Interviewer: The starting design is a 69-residue minibinder against single-stranded DNA-binding protein.

The target sequence is: MAEKENDTVKDSLSLVDRILIAQQAVGVIKKDGQNSFQHYSFQSEGAIKDAVKPALIKAGLVIKFSYEIVNQYDRTTGKGGNNHFVDLMGTFTVTDGHDEMTFTIPGSGQDTGEKAMVKASTSAQKYFYKQMFNITDTEDSDPDANDSSASNGPITKNKQSIRPSAILDHATVKAIKDMMVQQFKALPATNKKGEPKPKTVNELAEIWIGLANAKFGSKATSVETLTPKAAAGVKNLLEAELRKLAGGERE

The starting binder is: SREAIIRGAMILLKLVKGDYSNVDPEDAPSYTLSDVIDIAREELERTEDPSKRKDLKLILRALERAARQ

Structure prediction before any mutation:
């Protein structure tokens, strides 16, 4: 019946307006952790959460999260122990109760005990908060850390991490996805061998990911989780397939 | 401010696309609000996922409202 009977302009704010309010409400987050081996400091998970929570309350926002393990395995260390590895995809949903936006962020962790899952989920969550709320870390030059966090953990010297091999640059992901869409649209209902085409672009993508895993030694579950080597190979093969479709009338 | 709106919108566009690269939308001080609107419209044209299209429309509406002020 009556709109705005008890409240003010707040009820008219869009979800995006509320996210902008939360972003502005996050203050400077102090670095409260130390990595004495690398001589620098970092922002802890606790410090990030303590700054974000009041900003969400002020903006009237809730964040829901869930994690899906996309890969896990064990490796024997060079000293005969076991190291457990978890790669997951975090799903983060931001809502004001009326609208919602959903974001996916990968996370990785490794641990000789039971903590690989928690490390992986923490890395995805830290990365999401840092990106969403524009939290800058001037010492974030390499995501490699002793715990193999996918987020902005302490800088470790000169060691490669799993994270760079699990994350592609945007231009490469976009090019591959665009080429898969082009291939899907151009494929005939059956190929020259009488095999039917995939029913959806997602099904075609799964075929390409399976091929990439087999030929380039990756364990990807999506284009975003391809290694750079596998992504380059898939891109080249897609280009060749598109040339065949452009030059041939039917397959 | 307009700078805050531009930065926030570029962050949201990056996250909706699932862009995990090291490209930081904060380093876009040369973008105008009109530039960001064009970016959002282009991404909406390229996006088929209905959920992502909904998210892009929310961002675009907020940008268009800001541009009228």
């Amino acid at each position: 019946m009556a709109e705005k009977e008890n409240d003010t302009v707040k009820d008219s704010l869009s979800l995006v307006d509320r996210i902008l309010i939360a972003q502005q409400a996050v203050g400077v987050i102090k670095k409260d952790g130390q990595n004495s081996f690398q001589h620098y400091s970092f922002q802890s998970e606790g410090a990030i959460k303590d700054a974000v929570k009041p900003a969400l309350i002020k903006a009237g926002l809730v964040i829901k999260f869930s994690y899906e393990i996309v890969n896990q395995y064990d490796r024997t260390t060079g000293k005969g122990g076991n190291n457990h590895f978890v790669d997951l995809m975090g799903t983060f949903t931001v809502t004001d109760g009326h609208d919602e936006m959903t974001f996916t962020i990968p996370g990785s962790g490794q641990d000789t005990g039971e903590k690989a899952m928690v490390k992986a989920s923490t890395s995805a969550q830290k990365y999401f908060y840092k990106q969403m709320f524009n939290i800058t870390d001037t010492e974030d030059s390499d995501p490699d850390a002793n715990d193999s966090s996918a987020s902005n953990g302490p800088i470790t010297k000169n060691k490669q991490s799993i994270r760079p091999s699990a994350i592609l640059d945007h231009a490469t992901v976009k090019a591959i996805k665009d080429m898969m869409v082009q291939q899907f649209k151009a494929l005939p209902a059956t190929n020259k061998k009488g095999e039917p085409k995939p029913k959806t672009v997602n099904e075609l993508a799964e075929i390409w990911i399976g091929l990439a895993n087999a030929k380039f030694g990756s364990k990807a579950t999506s284009v975003e989780t391809l290694t750079p080597k596998a992504a380059a190979g898939v891109k080249n093969l897609l280009e060749a397939e598109l040339r065949k479709l452009a030059g041939g009338e039917r397959e | 401010s307009r700078e805050a709106i531009i930065r926030g919108a570029m962050i949201l566009l990056k996250l909706v696309k699932g862009d995990y690269s090291n490209v930081d939308p904060e380093d876009a001080p040369s973008y105008t609000l009109s530039d960001v609107i064009d970016i959002a419209r282009e991404e909406l044209e390229r996006t088929e996922d209905p959920s992502k299209r909904k998210d892009l429309k929310l961002i675009l509406r907020a940008l268009e409202r800001a541009a009228r002020q």

How does it sit?

Designer: Every structure and effect described here is computed, not measured. Binder helix 1 lays I11, L12, L15 and V16 across a largely hydrophobic patch around target F103 and M132. Binder Y20, in a loop, reaches a target strand. Helix 4 covers target M101 and V16, with polar contacts on either side.

Interviewer: Each trial is compared with the best design so far, the parent sequence. What does the mutation I59K do?

Designer: Binder I59, on helix 4, rests against target M101. Lysine is predicted to destabilize the complex severely, and the model finds no reliable placement for the binder. The likely cost is burying a charge where two hydrophobic side chains meet.

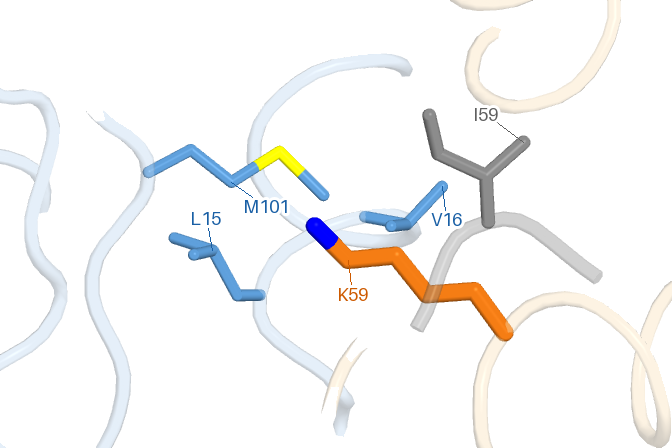
I59K on the parent's pose, with the old side chain gray, the new one orange, and target L15, V16 and M101 blue. These views use one predicted model apiece and draw its polar contacts as dashes; the text follows the consensus of the predictions, so the two can differ.

Interviewer: What about L15I with R65K?

Designer: Binder L15 touches target F103, Q131 and M132, while R65 on helix 4 forms a salt bridge with target D17. The pair makes a far poorer predicted binder. Isoleucine keeps the same partners, but lysine hydrogen-bonds to the backbone of target D11 and S12. The binder shifts, and its V16 leaves target F103. Isoleucine's branching near the backbone may fit badly, though either mutation could be responsible.

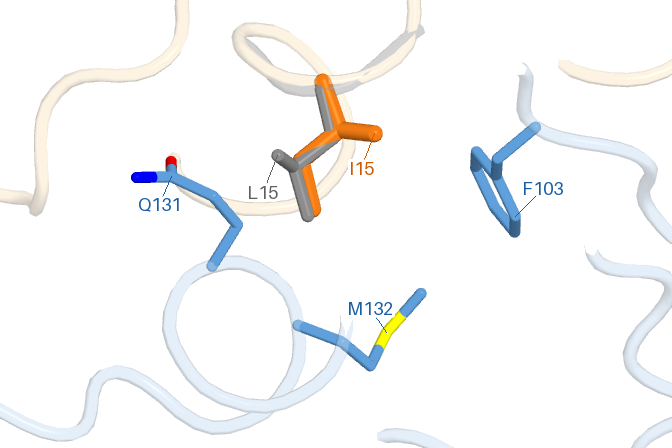
L15I beside target F103, Q131 and M132.

Interviewer: And E26Q, on helix 2?

Designer: Binder E26 only grazes target N134. Predicted affinity is essentially unchanged. Glutamine makes no lasting contact, which suggests this peripheral charge contributes little here.

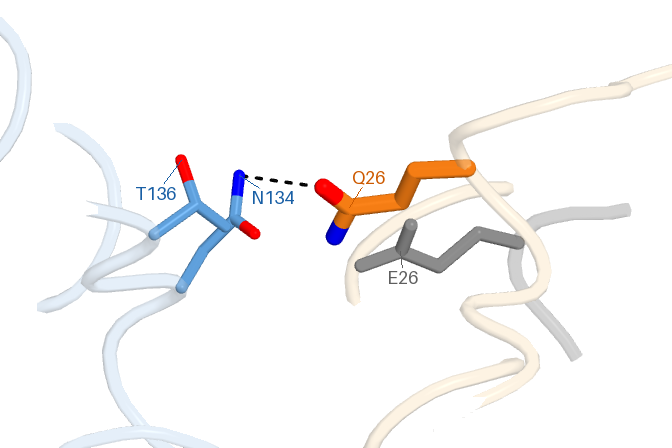
E26Q near target N134 and T136.

Interviewer: How do R7V and V16M fare together?

Designer: On helix 1, R7 brushes target N134 and V16 sits against target F103. The combination is expected to reduce affinity. Both new residues keep those partners, but the pose shifts, and target Q131 hydrogen-bonds to binder Y20 and N22 instead of K14. The longer methionine might nudge the helix, although its effect isn't isolated.

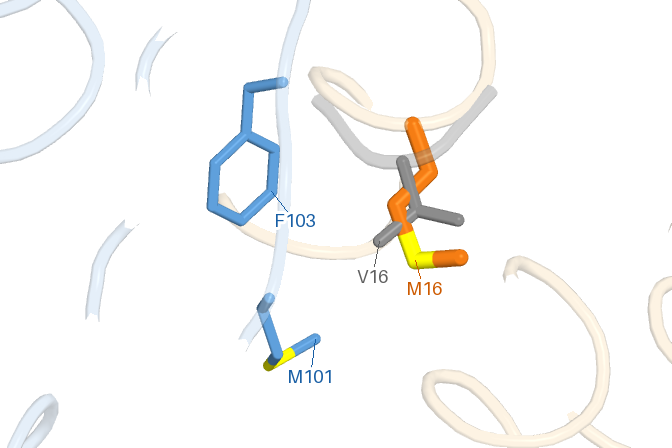
V16M with target M101 and F103.

Interviewer: What happens with G8V?

Designer: Binder G8, on helix 1, makes only glancing contact with target L20 and Q23. By the model, the variant is about as likely to bind as the parent sequence, so it isn't kept. Valine meets target L20, and binder A4 and L12 gain contacts too. There seems to be room for a side chain, but added hydrophobic contact alone brings no evident gain.

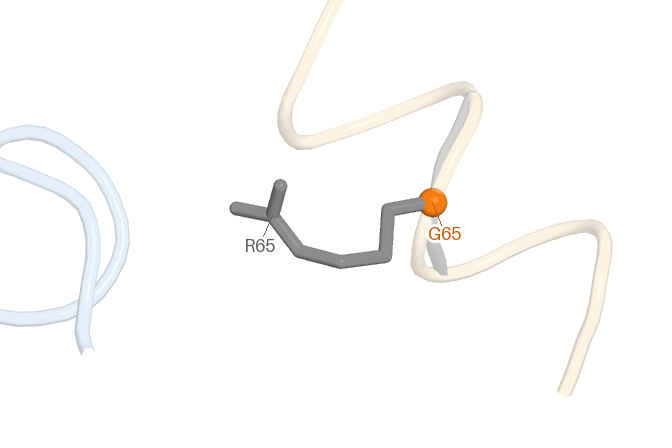
G8V among target V16, I19, L20 and Q23.

Interviewer: And L12A, one turn along?

Designer: Binder L12 nestles among target I19, F103 and M132. With alanine, the model finds binding much less likely. No dependable pose emerges, probably because a methyl group cannot fill the space leucine occupies between those hydrophobic residues.

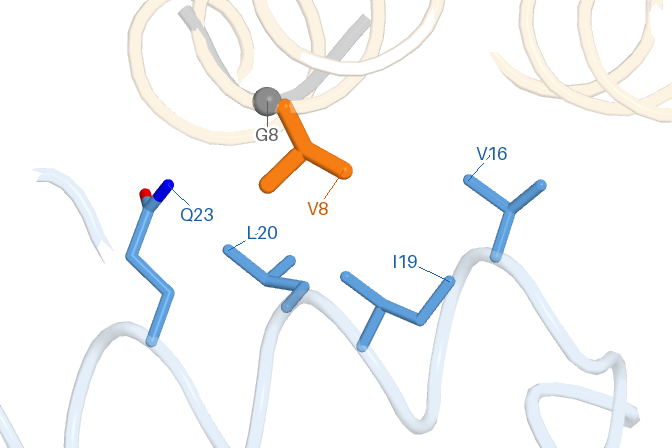
L12A on the parent's pose, with target V16, I19, F103 and M132.

Interviewer: What about two tyrosines, V16Y and K17Y?

Designer: Binder V16 contacts target F103, and its neighbour K17 scarcely reaches target H170. This trial is expected to reduce affinity sharply. Binder Y16 still meets target F103, Y17 has no consistent partner, and Y20 loses target P106 as the pose shifts. A ring may be too bulky at position 16, but the two mutations can't be separated.

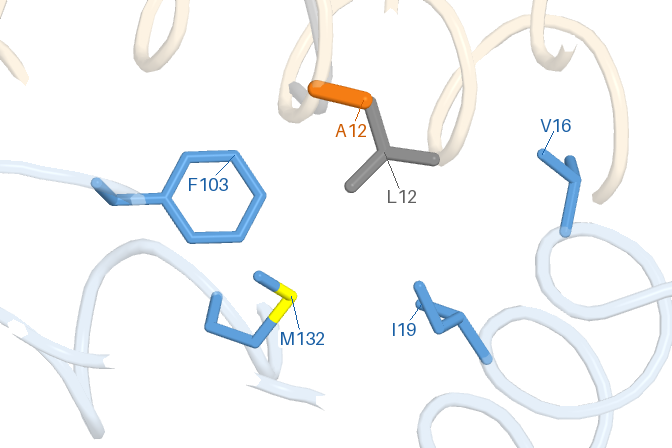
V16Y and K17Y with target M101, T102, F103, P154 and T156.

Interviewer: How does helix 4 respond to D55K with A62Q?

Designer: Binder D55 lies against target M101, and A62 against target V16. Together the mutations are predicted to destabilize the complex greatly. The model cannot place the binder with confidence, so the cause is uncertain. Reversing a charge could matter, as could crowding a large polar group into alanine's small hydrophobic site.

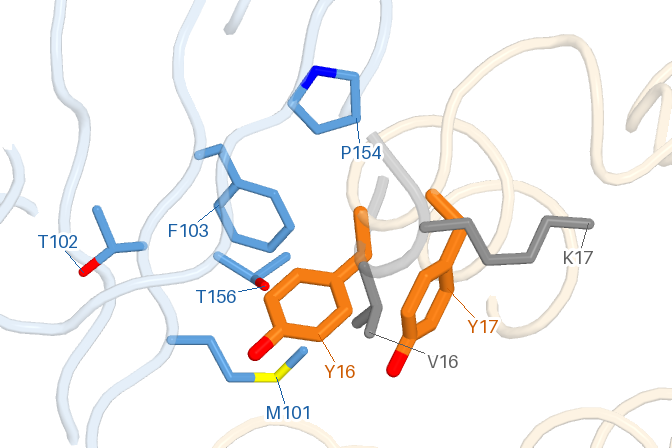
D55K on the parent's pose, beside target E100, M101, T102 and F103.

Interviewer: What does L15P do?

Designer: It replaces the binder leucine that touches target F103, Q131 and M132. The result is a much poorer predicted binder. It adopts a different pose, with proline retaining only F103 of those partners. Proline lacks the backbone hydrogen-bond donor a helix needs, so it probably distorts helix 1 while also giving up leucine's reach.

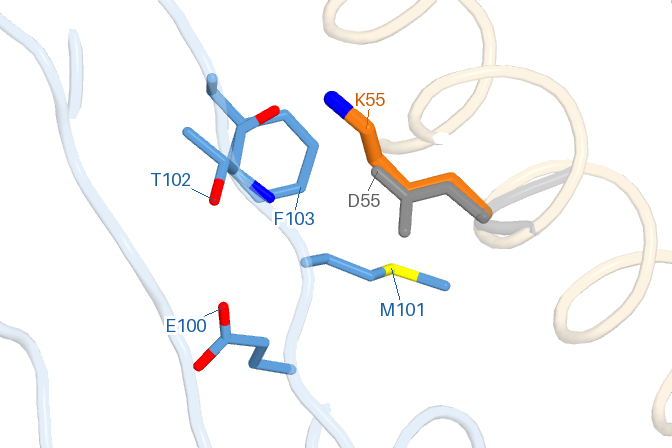
L15P with target F103, Q131, I155, T156 and K157.

Interviewer: And I11H with R46E?

Designer: Binder I11 leans on target M132 and N134, whereas R46, on helix 3, has no regular target contact. Predicted affinity falls. Histidine hydrogen-bonds to target N134 but loses M132, and binder E46 remains uninvolved. Binder K14 loses its hydrogen bond to target Q131, and binder V16 its hold on F103. The new hydrogen bond may not repay the lost hydrophobic packing, though an indirect effect of R46E is possible.

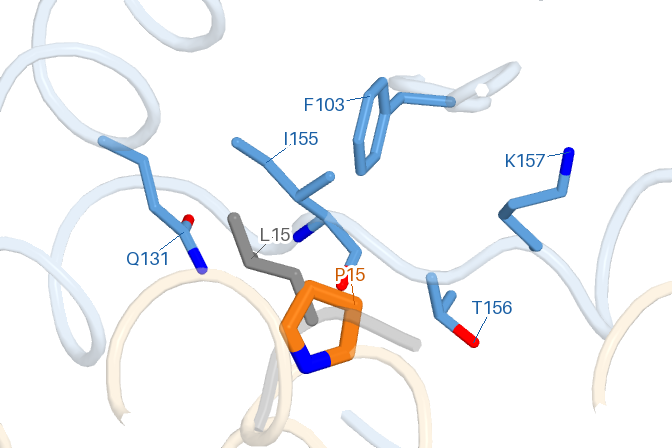
I11H near target Q23, Q131 and N134.

Interviewer: What about D55L by itself?

Designer: The binder's aspartate sits against target M101. Leucine leaves the design less likely to bind, by the model. It still touches that methionine, but the binder takes a different pose. Aspartate may suit this strand's exposed polar backbone better, so a hydrophobic neighbour doesn't necessarily call for a hydrophobic replacement.

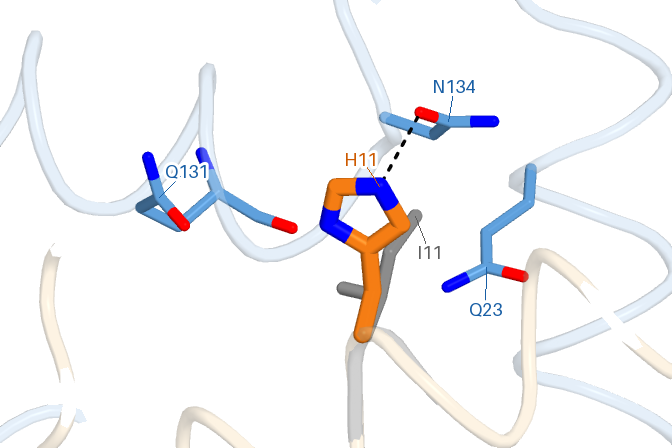
D55L with target L15, E100 and M101.

Interviewer: And K14Q, on helix 1?

Designer: Binder K14 donates a hydrogen bond to target Q131. The predicted stability of the complex hardly moves. Glutamine only skims that residue, while binder L12 gains target V16 and binder Y20 loses target P106. The hydrogen bond looks dispensable, perhaps because water can satisfy the same groups.

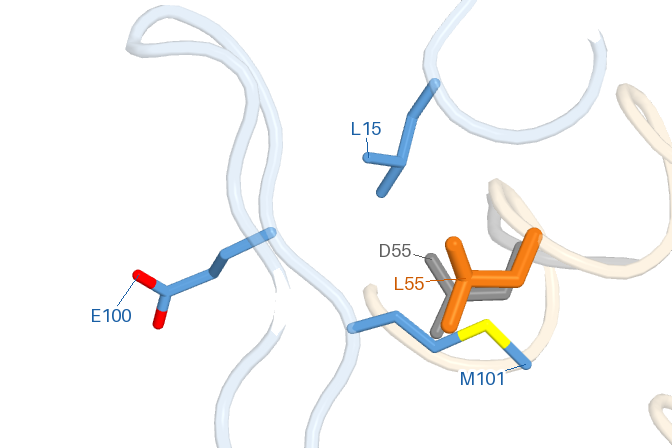
K14Q beside target Q131.

Interviewer: What comes of L15M with V16I?

Designer: The parent sequence is still the starting design, where both binder residues touch target F103, and L15 also meets target Q131 and M132. The pair is expected to enhance affinity, and both mutations are carried forward. Methionine keeps those partners and adds target F128, while isoleucine stays on F103. Binder Y20 loses target P106. A flexible, unbranched chain at position 15 plausibly reaches further into the patch than leucine, isoleucine or proline, but neither mutation can take sole credit.

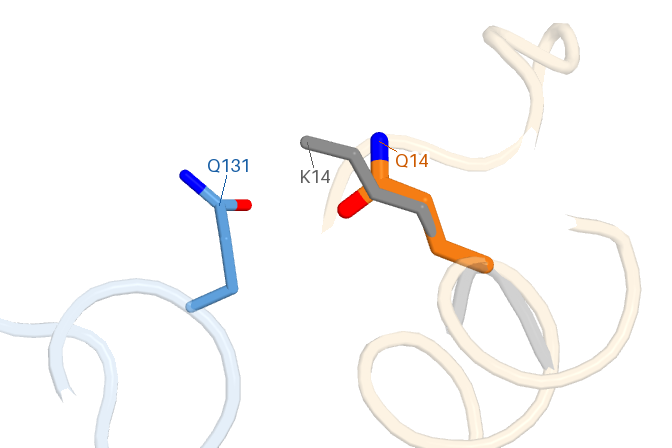
L15M and V16I with target F103, I105, F128, Q131 and M132.

Interviewer: On that parent sequence, what does G8T do?

Designer: Binder G8 is just within reach of target L20 and Q23. Threonine is predicted to stabilize the complex and joins the parent sequence. It fits against target I19, L20 and Q23 and hydrogen-bonds to Q23. Binder A4, L12 and Y20 gain target L20, M101 and Y127, respectively. Threonine resembles valine in shape, but its hydroxyl probably suits this partly polar site better. That comparison is imperfect, because valine appears on a different parent.

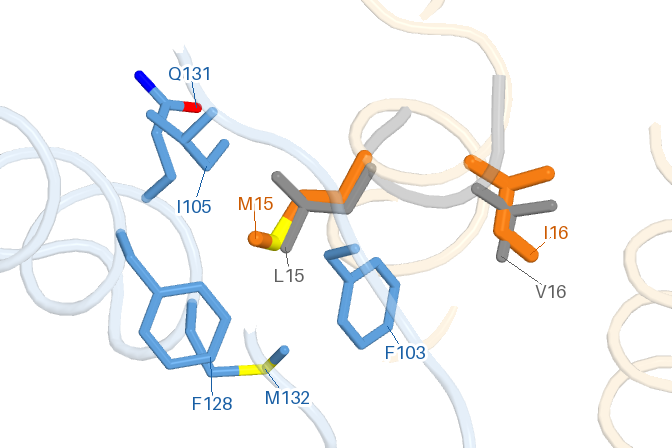
G8T among target V16, I19, L20 and Q23.

Interviewer: And I5M?

Designer: Binder I5, early in helix 1, rests on target L20. Methionine leaves expected affinity about level and isn't kept. It reaches target V16 as well as L20, and the contacts don't explain why that brings no benefit.

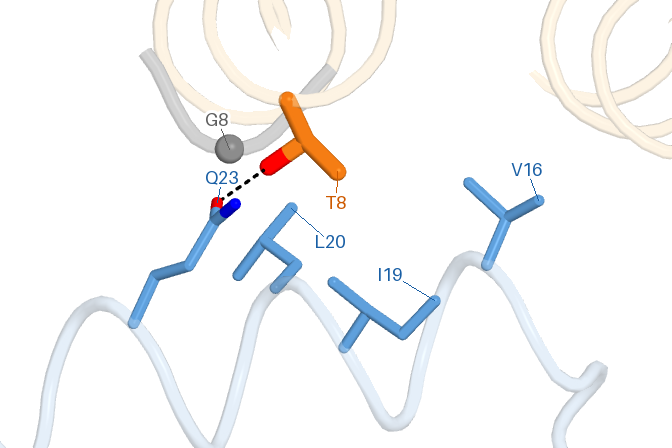
G8T, which this trial's parent sequence carries, with target V16, I19, L20 and Q23.



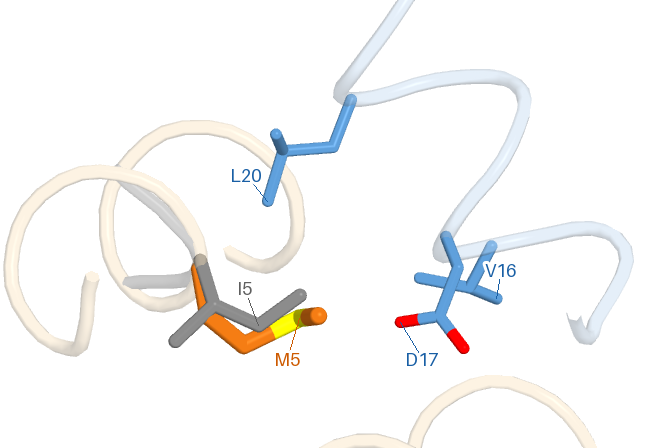
I5M near target V16, D17 and L20.

Interviewer: Which design comes out best overall?

Designer: The one carrying G8T, L15M and V16I. It is a far better predicted binder than the starting design, with a confidently modelled interface.

Its sequence is: SREAIIRTAMILLKMIKGDYSNVDPEDAPSYTLSDVIDIAREELERTEDPSKRKDLKLILRALERAARQ

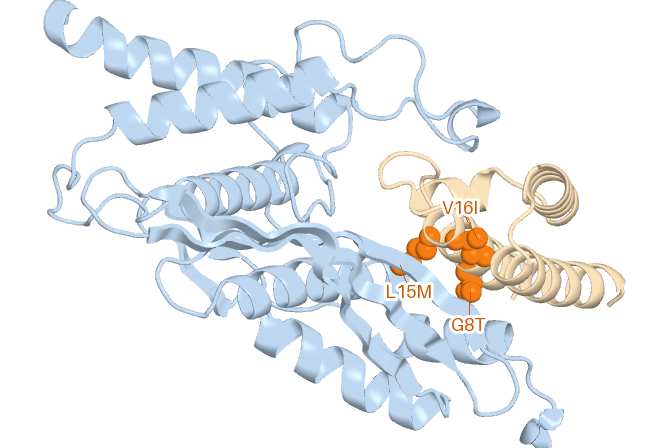
The final complex, with the target pale blue, the binder pale orange, and the side chains that differ from the start as orange spheres.

Interviewer: So what does this target want from a binder?

Designer: The predictions favor a hydrophobic face on helix 1. That means leucine at binder position 12 to fill the space among target I19, F103 and M132, and isoleucine at 11 against target M132. Methionine at 15, paired with isoleucine at 16, covers target F103 and reaches F128. At binder position 8, they favor a small side chain that can both pack and hydrogen-bond to target Q23.

On helix 4, they favor keeping hydrophobic I59 and polar D55 beside target M101, and possibly small A62 against target V16. The charges on binder K14, E26 and R65 appear individually expendable.

The predictions argue against shrinking binder position 12, putting proline at 15, leucine at 55 or lysine at 59. Isoleucine at 15, methionine or tyrosine at 16, and histidine at 11 are also suspect, though that evidence comes only from paired mutations.